# Minibinder variants against bacterial RNA polymerase

The target is a bacterial DNA-directed RNA polymerase.

Target sequence: MLEVNNFNAIRISLASPEQIRDWSKGEVTKPETINYRTLKPEKDGLFCERIFGPTRDWECYCGKYKRIRYKGIICDKCGVEVTRAKVRRERMGHIQLASP

Starting binder: GDRRAWLLIRPDDEGGVRFQAPNPDVDDREPAPEIRASPDDAARLVARARELGRDGGEDDEIVIKLDANGRPYAYRVS

All structures and outcomes here are computed rather than measured, and may not reflect real binding.

## L to V at position 7, G to S at position 57

In the binder's first strand, L7 rests against target I12 and I95 and forms a backbone hydrogen bond with the latter. Binder loop residue G57 grazes target L14. The substitutions appear to impair predicted binding relative to the starting design, which is retained.

V7 keeps the same partners, while S57 has no stable contact. These small differences do not explain the decline.

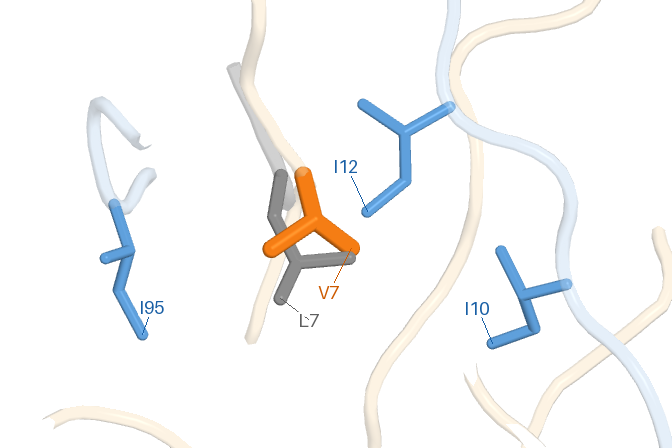
L to V at position 7, with the old side chain gray, the new one orange, and target I10, I12 and I95 blue. The close-ups each come from a single predicted structure, whose polar contacts are dashed; the text goes by what most predictions agree on, which may be fewer bonds.

## W to Y at position 6, G to Y at position 16

The binder's first-strand W6 lies against target I20, R21, H94 and Q96, and its second-strand G16 skims target F47. My guess from the prediction is that this pair strengthens binding, and both substitutions carry forward.

Y6 trades target R21 for A15, while Y16 remains peripheral. The smaller ring at position 6 may fit better, though its effect is not isolated.

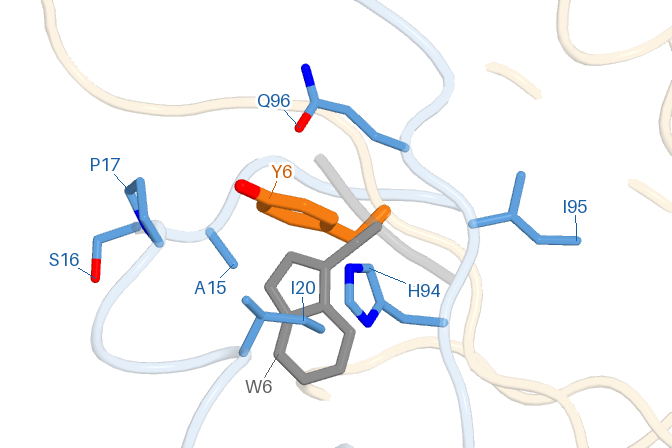
W to Y at position 6, near target A15, I20, H94 and Q96.

## I to V at position 9, D to P at position 28

Binder I9, in the first strand, touches target G93, H94 and I95, with a backbone hydrogen bond to G93. Binder loop residue D28 has no lasting contact. Computationally, the variant binds favorably compared with the best design so far and replaces it.

V9 preserves those contacts, and P28 reaches target W23 and M92. A nonpolar ring plausibly suits that hydrophobic patch better than a carboxylate does.

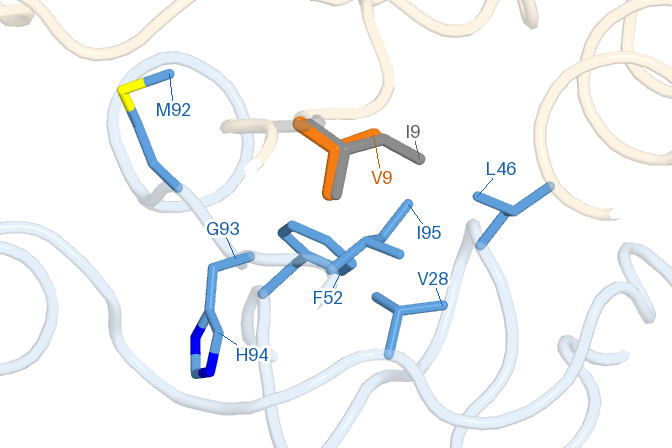
I to V at position 9, near target G93, H94 and I95.

## I to L at position 35, P to A at position 39

The binder's third-strand I35 meets target I10, and its helix residue P39 meets target T33 and F47. Predicted binding with these substitutions worsens, so neither is kept.

L35 only brushes target I10, while A39 keeps both partners. Looser packing on I10 or the loss of proline's rigidity could be responsible.

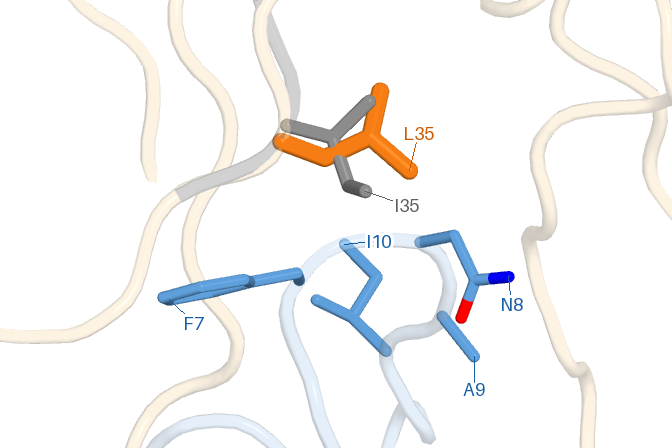
I to L at position 35, near target N8, A9 and I10.

## V to L at position 9, R to L at position 10

In the binder's first strand, V9 contacts target G93, H94 and I95, while R10 lightly touches target F52, R89, R91 and M92. Modelled binding, given the two leucines, drops, and the variant is set aside.

L9 adds target V28 and F52, and L10 lies along target R89 through M92. Despite the added contact, leucine may be a poor match for that largely charged stretch, or may crowd position 9.

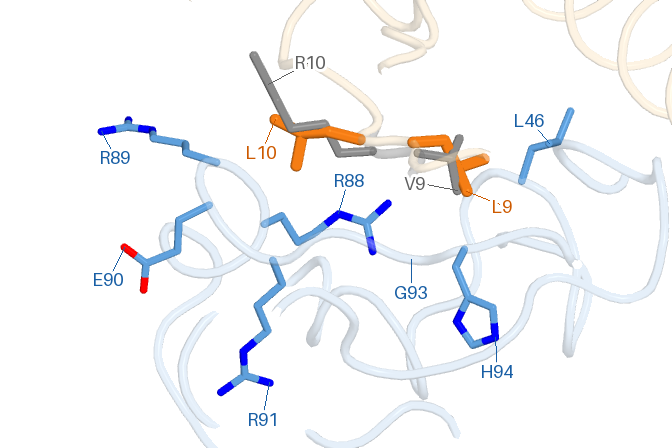
V to L at position 9 and R to L at position 10, near target R89, E90, R91 and G93.

## R to F at position 50, I to A at position 62

Binder helix residue R50 hydrogen-bonds to the backbone of target V28 and touches T29 and L97. Binder I62, in the fourth strand, sits against target I12 and L97. The pair appears to impair predicted binding severely and is discarded.

F50 meets target T29, K30 and I95 but cannot supply the hydrogen bond. A62 keeps its packing and backbone bond with target I12. Both positions lose target L97, which probably adds to the cost.

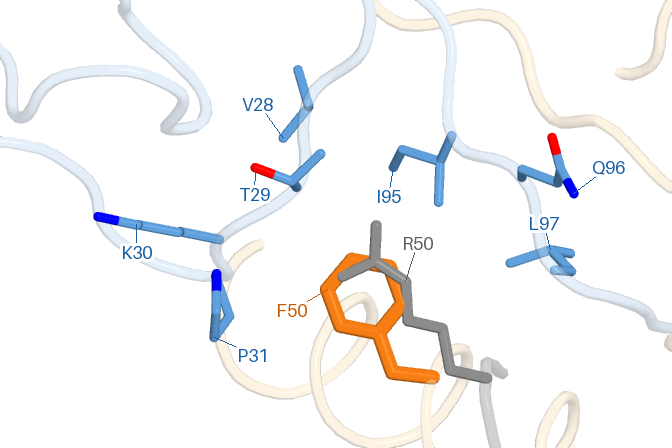
R to F at position 50, near target V28, T29, K30 and I95.

## P to F at position 39, V to Y at position 63

The binder's helical P39 rests on target T33 and F47, and its fourth-strand V63 grazes target A9, I10 and R11. Computationally, this variant binds far less favorably than the best design so far, which stands.

F39 adds target I34, and Y63 settles against target R11. The contacts offer no clear cause, though the bulky rings may be hard to accommodate.

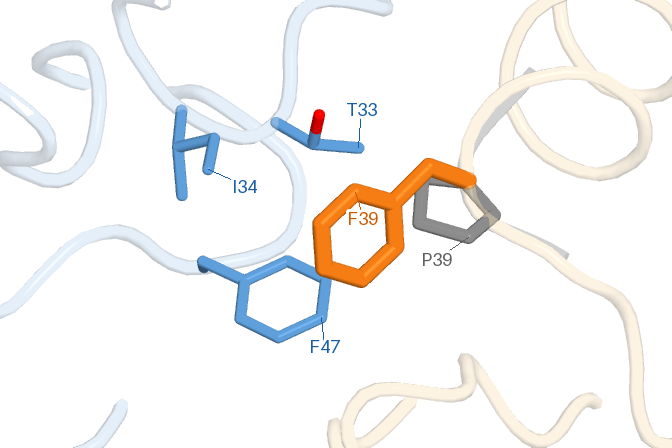
P to F at position 39, near target T33, I34 and F47.

## A to S at position 49, I to E at position 64

Binder helix residue A49 touches target L97. Binder I64, in the fourth strand, covers target I10 and I12 and pairs with the I10 backbone. My guess from the prediction is that these substitutions weaken binding, and neither is kept.

S49 makes only glancing contacts, and E64 loses both packing and backbone pairing. Burying a charge against two isoleucines is likely unfavorable.

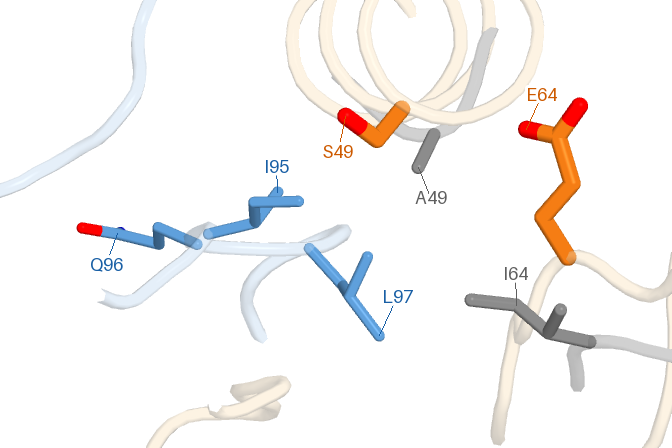
I to E at position 64 and A to S at position 49, with the old binder overlaid on the new pose and target I95, Q96 and L97 drawn.

## F to M at position 19, R to K at position 54

The binder's second-strand F19 skims target I10 and I95, and its loop residue R54 skims target L97. Computed binding with this pair worsens, leaving the best design so far unchanged.

M19 retains only a faint contact with target I10, and K54 has no stable partner. The original residues may support neighboring packing, but such marginal contacts explain little.

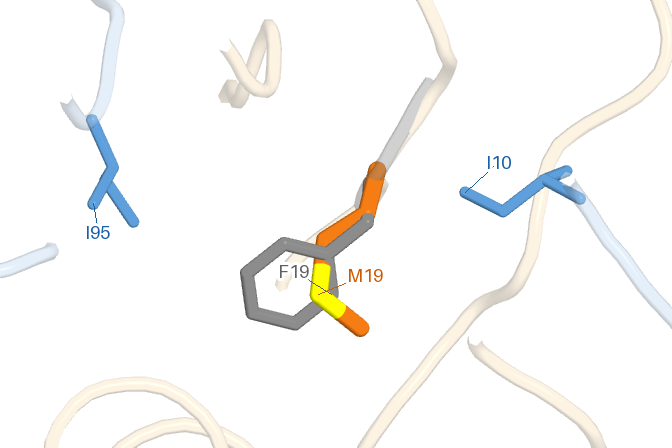
F to M at position 19, near target I10 and I95.

## D to R at position 2, L to V at position 66

Binder loop residue D2 brushes target S16 and P17, and the binder's fourth-strand L66 brushes target N5. Predicted binding, given these substitutions, stays level, and they are not adopted.

R2 just reaches target P17, and V66 just reaches target N6 and N8. Both positions seem peripheral.

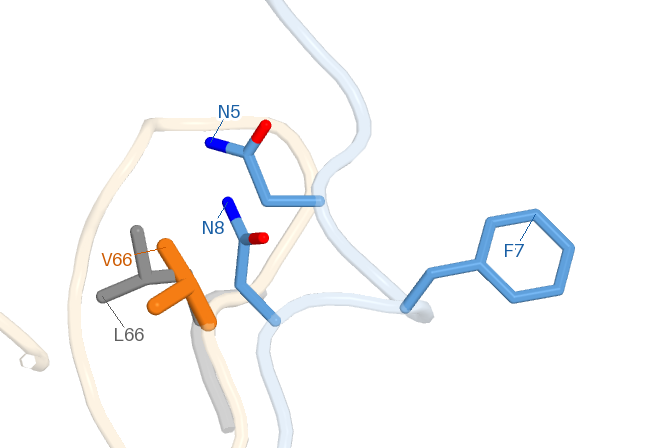
L to V at position 66, near target N5, F7 and N8.

## E to Y at position 58, I to Y at position 64

Binder loop residue E58 grazes target L14, while binder I64 covers target I10 and I12. The two tyrosines appear to impair modelled binding greatly and are dropped.

Y58 meets target L97 and A98, hydrogen-bonding to the L97 backbone, and Y64 keeps isoleucine's contacts. Elsewhere, binder R50 loses its bond to target V28. The local contacts do not explain the fall, but the added bulk may shift the fit.

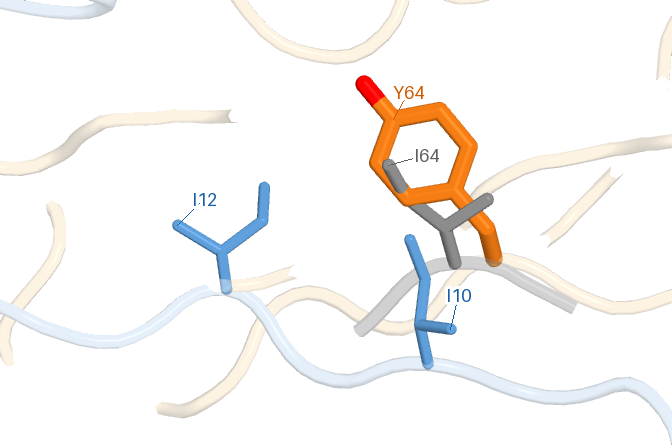
I to Y at position 64, near target I10 and I12.

## F to Y at position 19, E to R at position 61

Binder F19 lightly touches target I10 and I95, and the binder's fourth-strand E61 lies against target R11. My guess from the prediction is that the pair weakens binding, so it is not carried forward.

Y19 adds a faint contact with target L46, while R61 loses steady contact with the target. Repulsion from target R11 is a plausible contributor.

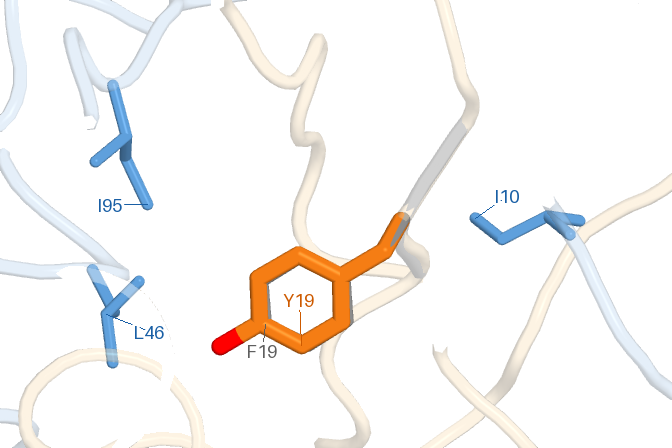
F to Y at position 19, near target I10, L46 and I95.

## L to A at position 7, I to M at position 64

Binder L7 touches target I12 and pairs with the I95 backbone, while binder I64 covers target I10 and I12. Computationally, the variant binds comparably to the best design so far, which stays in place.

A7 keeps only the backbone bond, and M64 reproduces isoleucine's contacts. A flexible hydrophobic chain seems acceptable at position 64, and leucine at position 7 may be dispensable, unless the two effects offset each other.

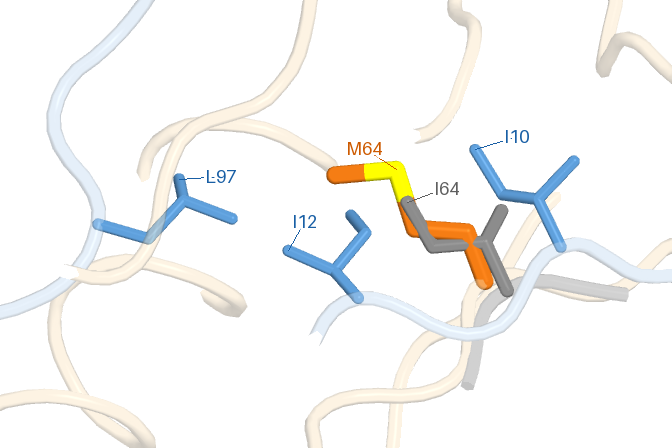
I to M at position 64, near target I10, I12 and L97.

## P to N at position 11, G to M at position 56

The binder's first-strand P11 sits against target F47 and F52, and its loop residue G56 has no stable contact. Predicted binding with these substitutions improves, making this the best design so far.

N11 keeps target F47 and hydrogen-bonds to target R88 and the L46 backbone. M56 reaches target S13 and L14. Either the polar bonds or the added packing could account for the gain.

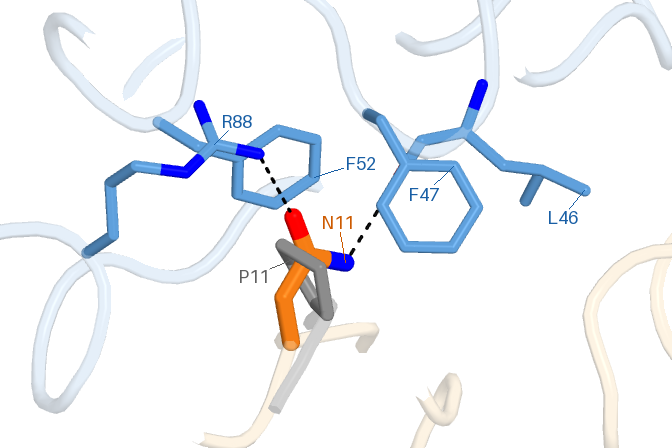
P to N at position 11, near target L46, F47, F52 and R88.

## L to V at position 8, D to L at position 13

Binder L8, in the first strand, nestles among target I20, W23 and M92. Binder loop residue D13 forms a salt bridge with target R89. Expected binding, given this pair, drops, and neither substitution is kept.

V8 no longer reaches target I20, and L13 touches target R89 without pairing its charge. Both losses may contribute.

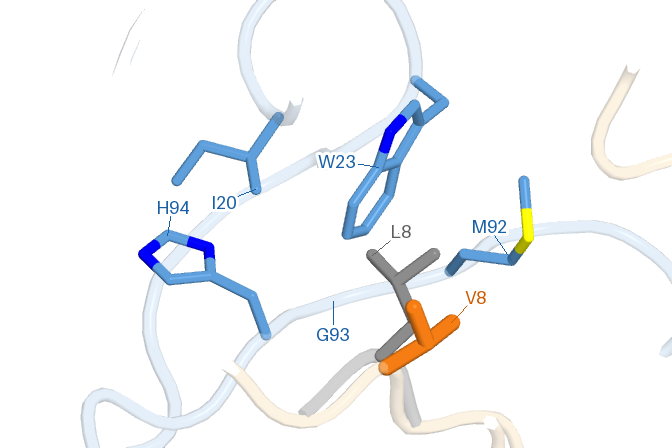
L to V at position 8, near target I20, W23 and M92.

## N to D at position 23, A to L at position 49

Binder loop residue N23 skims target W23, and the binder's helical A49 touches target L97. The substitutions appear to have little effect on predicted binding and are not adopted.

D23 remains marginal. L49 touches target L97, but binder L7, R50 and I62 lose it, suggesting that leucine displaces existing packing.

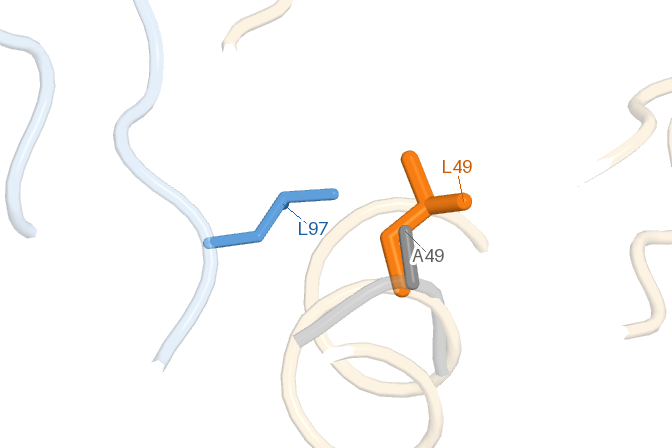
A to L at position 49, near target L97.

## The overall best design

Final binder: GDRRAYLLVRNDDEGYVRFQAPNPDVDPREPAPEIRASPDDAARLVARARELGRDMGEDDEIVIKLDANGRPYAYRVS

This design carries Y6, V9, N11, Y16, P28 and M56. It is predicted to bind far better than the starting design, with a confidently modelled interface.

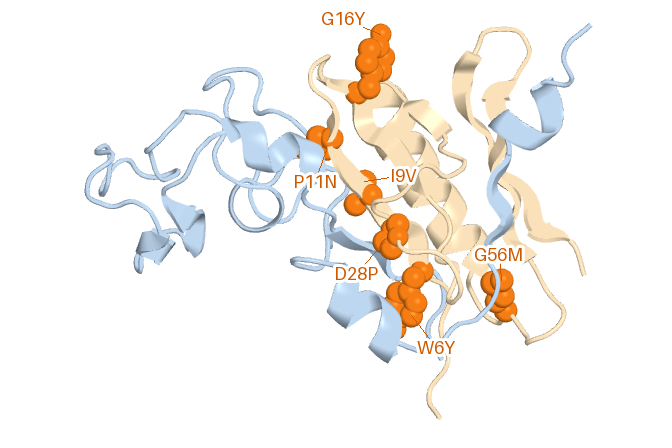
The final complex, with the target pale blue, the binder pale orange, and side chains that differ from the start as orange spheres.

## What the predictions favor for this target

The predictions favor backbone pairing along two target segments: binder positions 5, 7 and 9 with target L97, I95 and G93, and binder positions 62 and 64 with target I12 and I10. Side-chain preferences are inferences, since every substitution comes paired with another.

Packing favors moderately sized hydrophobic residues on the binder: L8, V9, I35, I62, and I or M at position 64. The favored designs also place Y6 against target I20 and H94, P28 against target W23 and M92, P39 against target F47, and M56 against target L14, and they retain binder F19.

Polar binder residues are favored where they have partners: N11 with target R88 and the L46 backbone, D13 with target R89, R50 with the target V28 backbone, and E61 with target R11.

The predictions argue against a negative charge at binder position 64, a positive one at 61, and shortening at 8 or 62. The largest predicted losses all involve new aromatic rings, at 39 with 63, at 58 with 64, or at 50 alongside A62, even where those rings add contacts.